Substitutions at a Nanobody Interface

Our target is the putative Se/S carrier protein-like domain-containing protein from Syntrophomonadaceae.

Target sequence: MDKSLFRTNDYCLFTFGSTSHALKAEAHLKRIGANFITIPTLREISASCGLSIKMYCDNREAYYCSIKENNILVDGVYHVTKRGNKLELQKIEGK

Starting nanobody, numbered sequentially rather than by an antibody scheme: EVQLVESGGGLVQAGGSLRLSCVASGITFNMNDMAWYRQPPGNERDWVATILRDATLYADSVKGRFTVSRDNAKNTLYLQMNSLEPEDTATYYCWDVIEDIWGQGTLVTVSS

Predicted complex (target, then binder):
Amino acid sequence: MDKSLFRTNDYCLFTFGSTSHALKAEAHLKRIGANFITIPTLREISASCGLSIKMYCDNREAYYCSIKENNILVDGVYHVTKRGNKLELQKIEGK
Amino acid sequence: EVQLVESGGGLVQAGGSLRLSCVASGITFNMNDMAWYRQPPGNERDWVATILRDATLYADSVKGRFTVSRDNAKNTLYLQMNSLEPEDTATYYCWDVIEDIWGQGTLVTVSS
Repeated sequence: MDKSLFRTNDYCLFTFGSTSHALKAEAHLKRIGANFITIPTLREISASCGLSIKMYCDNREAYYCSIKENNILVDGVYHVTKRGNKLELQKIEGK
Repeated sequence: EVQLVESGGGLVQAGGSLRLSCVASGITFNMNDMAWYRQPPGNERDWVATILRDATLYADSVKGRFTVSRDNAKNTLYLQMNSLEPEDTATYYCWDVIEDIWGQGTLVTVSS
């Protein structure tokens, strides 16, 4: 990848209710070769765990299903769009 | 109990093709997460490709040359390898992601 997922302004997030599930999700996604990064949970999101998984939204359903099949709990799924200084969040139904 | 057995490895000249198979026993495939890894001689296992229920993922080094697929009726995972290069020489392993089990591997040797 010549462009970093880190710099994208349109992406999806998984949030977690505990550090244990966040770390299990990170390890699992790494082992299957997923394209993601771990970032601090956005302050605009009320979550128990300060770690979130950032990915391109096209991948969110496949990664969510794989994580769920491995008994790892995702607390929320968000679509994030950044435009200048403005952050738009949409919580995605049907986790 | 689940067992995985790879086959289809062998000696092939650069530019050639091989199809690897991984047959699973003792489970019902419906949307199993499966992967291929390879271990080049003297090196660690490297990720090659993953098949999920609704997605496939490939290492950059094999994109466009390798295709992972499965046939759930036969409990079989495939790796179609085209345009093989000497750098693809390795023992190839299949991995059942959910059960966290590995096959014994099949050796692929690509000669120049």

Every structure and binding outcome here is a computed prediction, and none has been measured experimentally.

We begin with Trp95Phe, in the nanobody's CDR3, where tryptophan rests against the target's helical Arg31. The calculation favors the substitution. Phenylalanine keeps that contact, and the binder's Ile98 now reaches target Asn70. Perhaps the smaller ring lets the loop settle closer. This becomes the parent sequence, the design we build on.

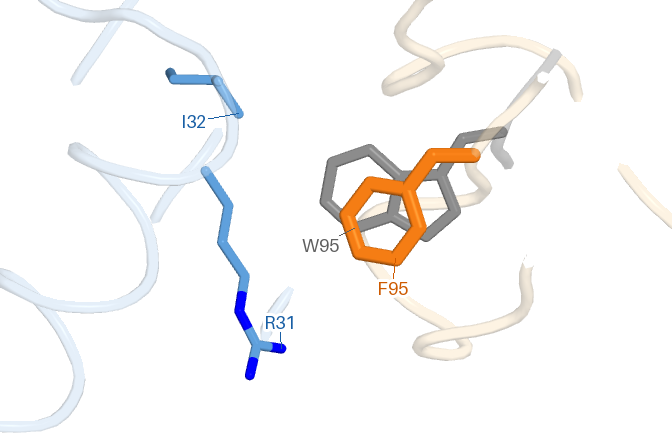
Trp95Phe beside target Arg31 and Ile32, with the old side chain gray, the new one orange and target residues blue. Each close-up shows one of several predicted models, with close polar atoms joined by dashes; some don't hold up in repeat predictions, and the text doesn't count them.

Next comes Ala55Leu in CDR2, where alanine only grazes the target's Ala62. Predicted binding is much weaker. The model cannot place this variant reliably, so we can only suspect that leucine is too large here. We keep the alanine.

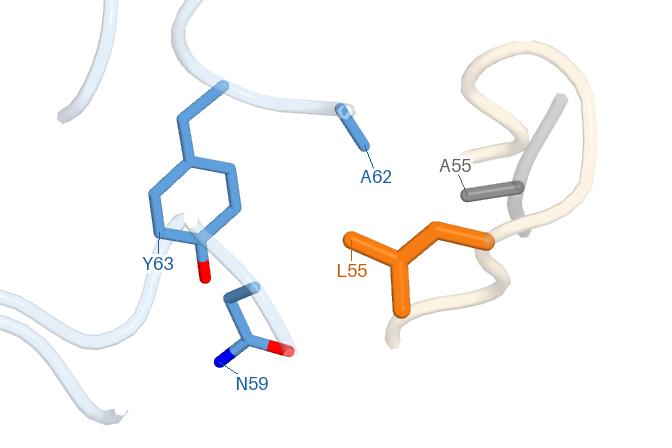
Ala55Leu with target Asn59, Ala62 and Tyr63.

Also in CDR2, we try Thr50Met. The threonine lies against target Ile32 and hydrogen-bonds to its backbone. This step is disfavored by the calculation. The nanobody docks differently, with methionine meeting target Thr38, Ile39, Pro40 and Leu51. Losing the hydroxyl and adding length probably unsettles the original fit, and Thr50 stays.

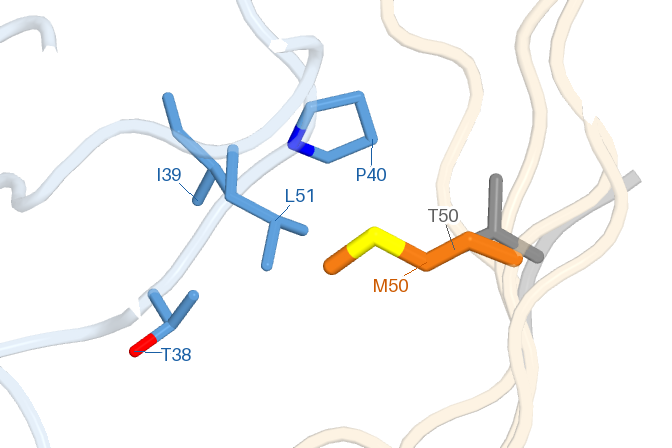
Thr50Met with target Thr38, Ile39, Pro40 and Leu51, the old binder superimposed on the new pose.

Back in CDR3, Asp100Glu lengthens a side chain that forms a salt bridge with target Arg31. Predicted binding is essentially unchanged. Glutamate keeps the bridge and also leans on the arginine, but the added contact seems to be worth little. The parent sequence retains aspartate.

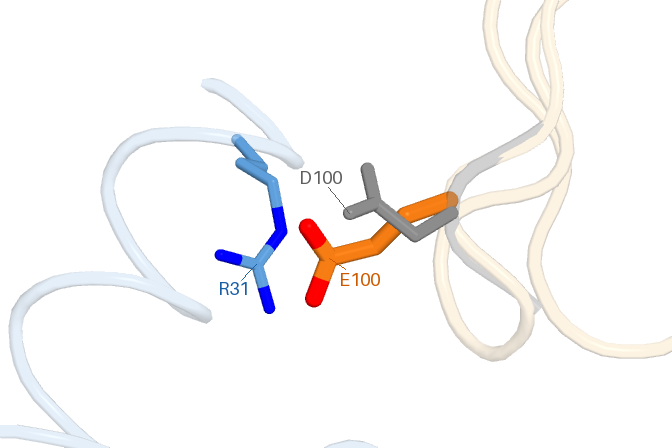
Asp100Glu next to target Arg31.

Now we take Phe95Leu, replacing the ring that lies against target Arg31. Predicted binding is stronger. Leucine still touches the arginine, and the backbone of the binder's Val97 gains a hydrogen bond to it, while Asp100 loses its salt bridge. A compact hydrophobic group may suit the arginine's aliphatic stretch while leaving room for the loop backbone to approach. We carry Leu95 forward.

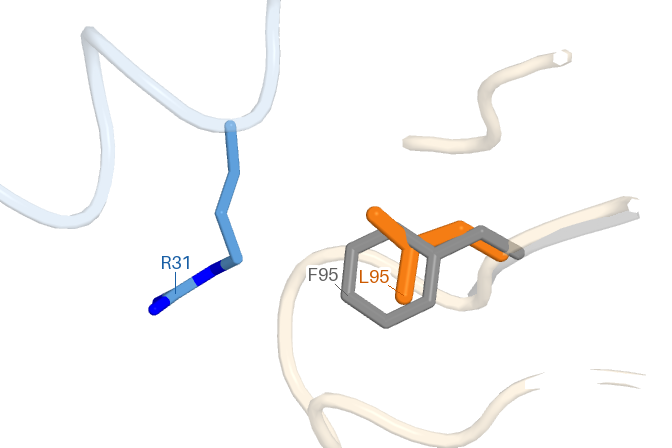
Phe95Leu against target Arg31.

The binder's Asp100 now just brushes target Arg31, and the next step is Asp100Asn. The calculation has no real preference. Asparagine rests against the arginine, and with the salt bridge already gone, the charge appears dispensable. The parent sequence stays as it is.

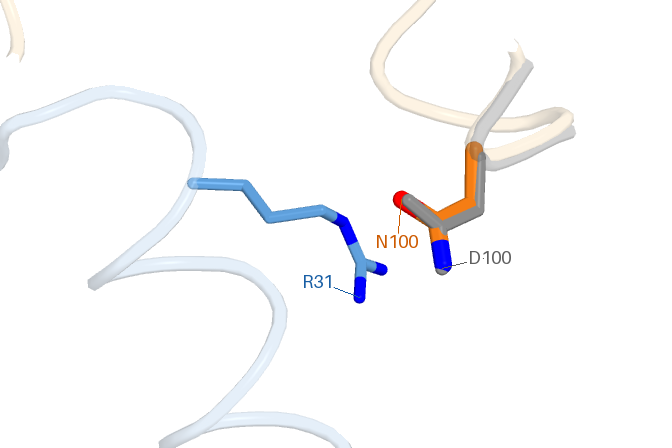
Asp100Asn alongside target Arg31.

Consider a pair, Arg53Ala+Asp100Trp. In CDR2, Arg53 makes a salt bridge with the target's helical Glu69, while Asp100 has only its faint contact with Arg31. The pair is strongly disfavored by the calculation, and no dependable complex emerges. The cause could be the lost charge pair, the bulky tryptophan or both. Neither substitution is kept.

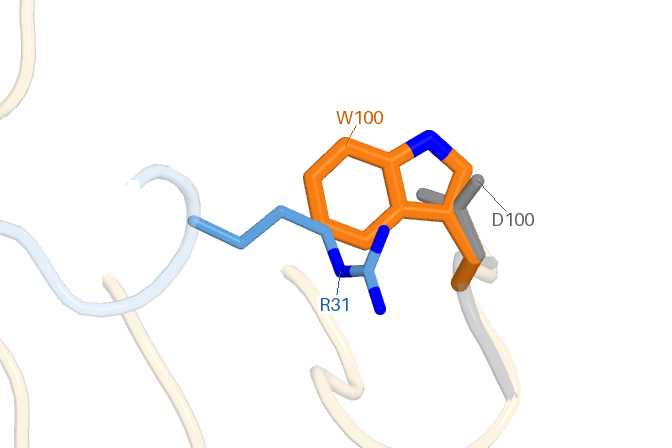
Asp100Trp near target Arg31, the variant superimposed on the earlier design's pose.

We return to Ala55Leu, now with Leu95 in the parent sequence and the alanine still skimming target Ala62. Once again, predicted binding is far weaker. This time we can inspect the contacts. Leucine reaches target Asn59, Ala62 and Tyr63, the binder's Leu52 meets Tyr63, and Asp100 recovers its salt bridge. But the binder's Leu57 leaves Ile32, and Val97 loses its backbone hydrogen bond to Arg31. The extra bulk seems to shift the nanobody away from more useful contacts, so alanine remains.

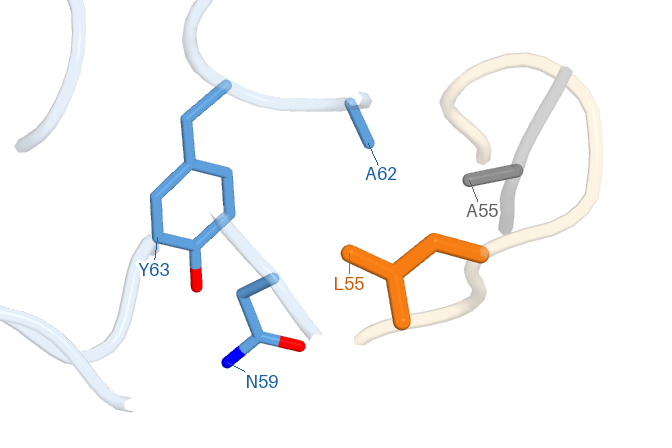
Ala55Leu among target Asn59, Ala62 and Tyr63.

Nearby, Leu52Val shortens a CDR2 side chain that touches three helical target residues, Ile32, Ala62 and Ser66. The calculation strongly disfavors it and offers no trustworthy binding geometry. Valine is still hydrophobic, but it may lack the reach or shape to span all three. We keep Leu52.

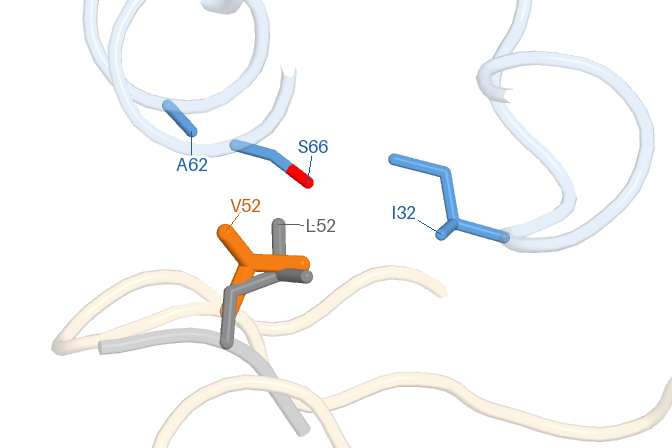
Leu52Val with target Ile32, Ala62 and Ser66.

Our next step is Asp33Tyr+Ile98Thr. The binder's Asp33, in CDR1, touches and hydrogen-bonds to target Ser66, but sits near the like charge of Glu69. Ile98, in CDR3, lies against Glu69 and Asn70. Predicted binding becomes much weaker. Tyrosine contacts Ser66 and hydrogen-bonds to Glu69, threonine hydrogen-bonds to Asn70, and the Asp100 salt bridge returns. However, position 33 no longer hydrogen-bonds to Ser66, position 98 leaves Glu69, and the binder's Leu52 leaves Ser66. The new polar bonds apparently cannot repay a poorer fit, though we cannot tell which substitution is responsible. Both are dropped.

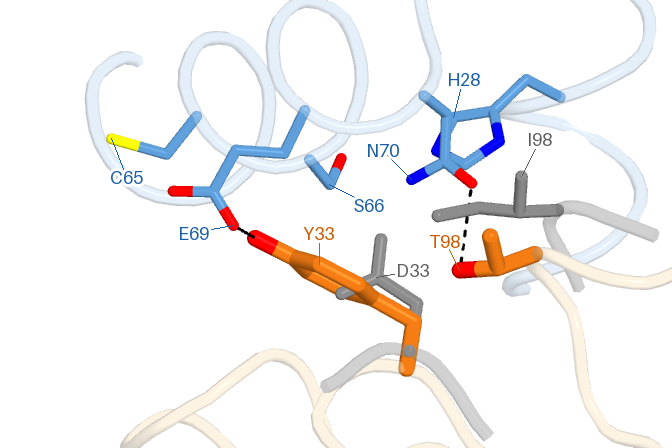
Asp33Tyr+Ile98Thr with target His28, Cys65, Ser66, Glu69 and Asn70.

Then we have Asp33Asn+Asp100Asn, exchanging two acids for amides. The first hydrogen-bonds to target Ser66 close to Glu69, and the second is scarcely in contact with Arg31. This pair is favored by the calculation. Asn33 hydrogen-bonds to both Ser66 and Glu69, and Asn100 lies against Arg31. Since Asp100Asn alone made no difference on this same parent sequence, the gain probably comes from position 33, where a repelling charge becomes a hydrogen-bond donor of similar size. Both substitutions enter the parent sequence.

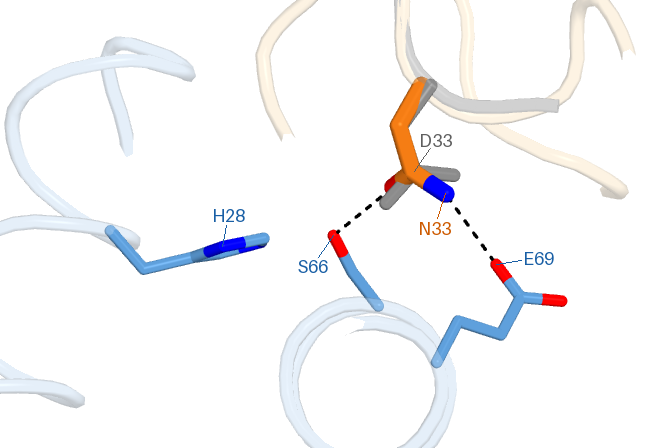
Asp33Asn with target His28, Ser66 and Glu69.

In CDR2 we try Ala55Thr, at the alanine that lightly touches target Ala62. Predicted binding holds about level. Threonine makes the same marginal contact, suggesting that there is room for a modest side chain but little for it to gain. We stay with alanine.

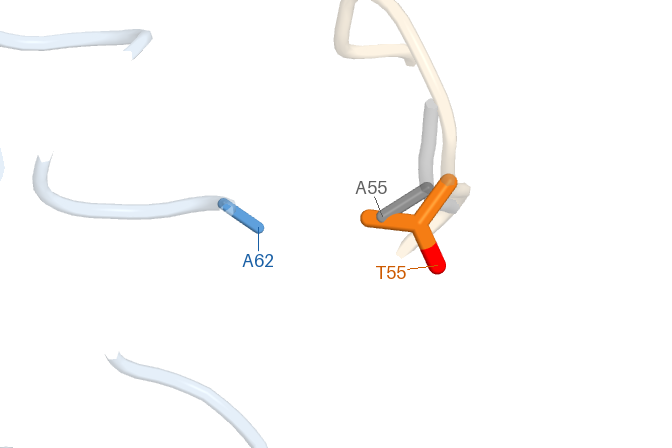
Ala55Thr beside target Ala62.

Asn33Phe replaces the CDR1 amide that hydrogen-bonds to target Ser66 and Glu69. Here predicted binding is far weaker. The ring touches both residues but can supply neither hydrogen bond. Elsewhere, the binder's Leu57 loses Ile32 and its Val97 loses His28. Together with the tyrosine variant, this suggests that an aromatic ring fits this polar spot poorly. Asn33 is retained.

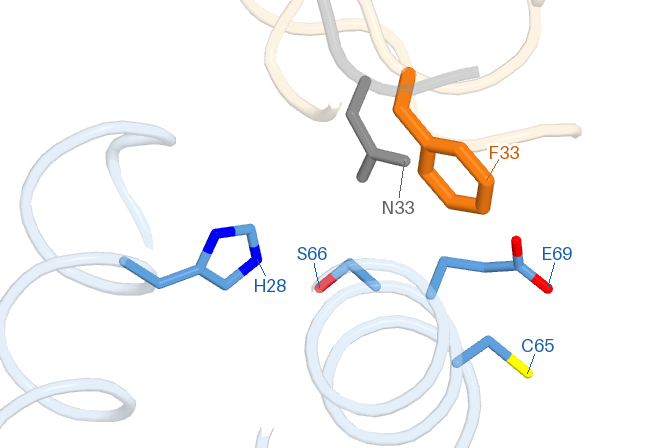
Asn33Phe with target His28, Cys65, Ser66 and Glu69.

We turn to Leu57Tyr, where the CDR2 leucine sits against target Ile32. The substitution is heavily disfavored by the calculation. The binding arrangement is too uncertain to read contacts from, although a long, rigid ring with a polar tip might well disturb this hydrophobic pairing. Leucine stays.

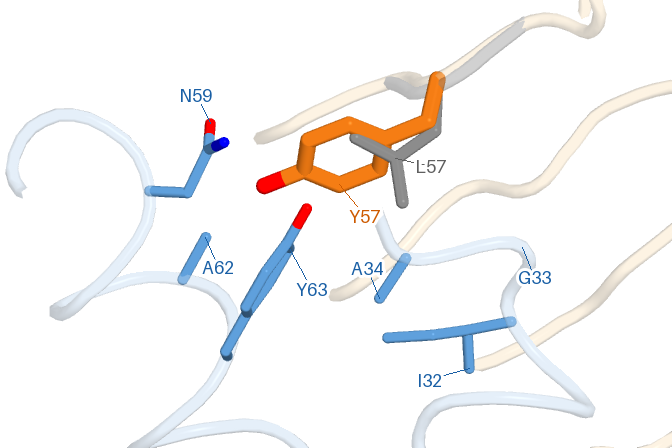
Leu57Tyr near target Ile32, Gly33 and Tyr63, the variant superimposed on the earlier design's pose.

With Ile98Arg, we put a positive charge in place of the CDR3 isoleucine that contacts target Glu69 and Asn70. Much weaker binding is predicted. Arginine touches only Asn70 and forms no salt bridge with Glu69, while the binder's Val97 loses His28. Isoleucine's compact shape seems to matter more than the chance of a charge pair, and we keep it.

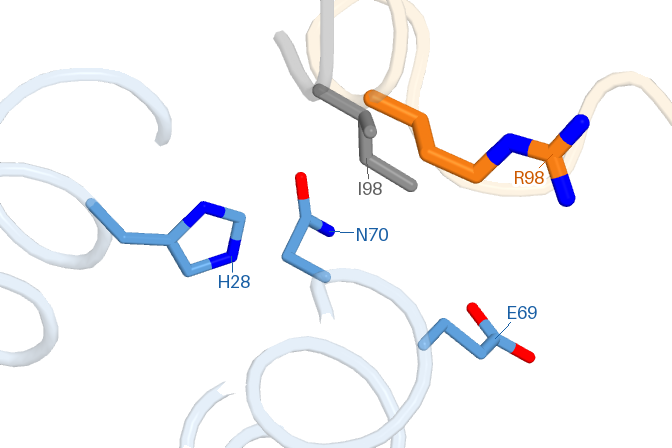
Ile98Arg with target His28, Glu69 and Asn70.

Leu52Phe+Leu57Ile alters two CDR2 leucines that both touch target Ile32, with Leu52 also reaching Ala62 and Ser66. The calculation strongly disfavors the combination. The nanobody adopts another pose, putting Phe52 against target Thr41 and Gly50, and Ile57 against target Gly50 and Leu51. The original site probably depends on side-chain shape as well as hydrophobicity, but we cannot separate the two substitutions. Neither is adopted.

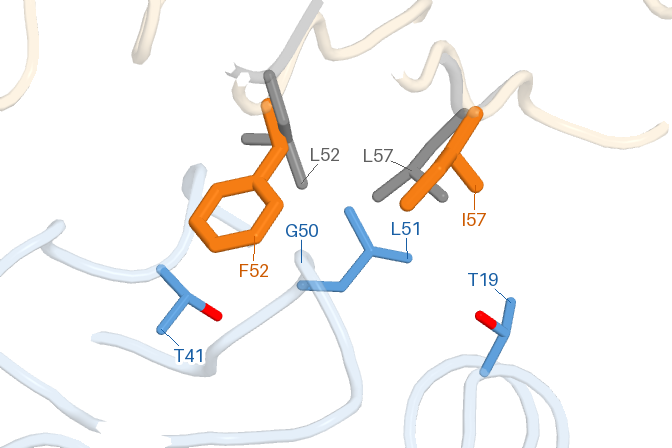
Leu52Phe+Leu57Ile with target Thr19, Thr41, Gly50 and Leu51, the old binder superimposed on the new pose.

The best design overall therefore carries Asp33Asn+Trp95Leu+Asp100Asn. Its predicted binding is far stronger than that of the starting nanobody, and its interface is modelled with confidence.

Final sequence: EVQLVESGGGLVQAGGSLRLSCVASGITFNMNNMAWYRQPPGNERDWVATILRDATLYADSVKGRFTVSRDNAKNTLYLQMNSLEPEDTATYYCLDVIENIWGQGTLVTVSS

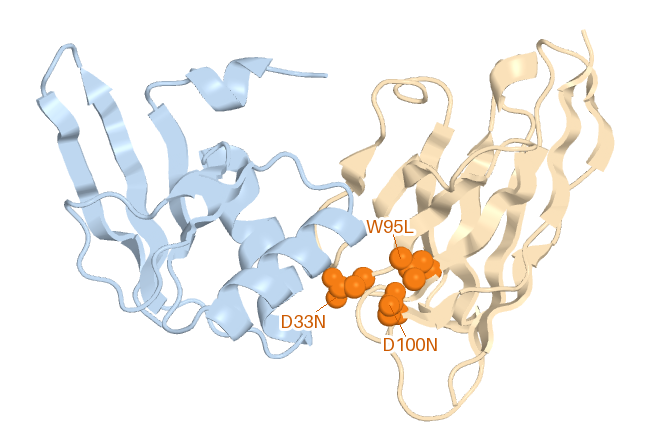
The final complex, with the target pale blue, the binder pale orange and side chains that differ from the start as orange spheres.

So what does this target want from a binder? Around its Ile32, the predictions favor a close-fitting, largely hydrophobic cluster, with leucines at binder positions 52 and 57 and threonine at 50 to hydrogen-bond to the backbone. The binder's Val97 and framework Trp47 complete that cluster, and framework Tyr37 hydrogen-bonds to the backbone of Arg31, though these three were never varied. Against the Arg31 side chain, the predictions prefer leucine at 95 to either aromatic ring tried, and they do not require a negative charge at 100.

Along the target helix bearing Ser66, Glu69 and Asn70, they favor a small, neutral hydrogen-bonding residue, asparagine, at binder position 33, and isoleucine at 98. Arg53 supplies a salt bridge to Glu69 and looks worth keeping, although it was only removed as part of a pair.

The predictions advise against an acid or an aromatic ring at 33, arginine at 98, anything as bulky as leucine at 55, and reshaping the side chains around Ile32. At this site, a new contact seems to help only when the surrounding fit survives.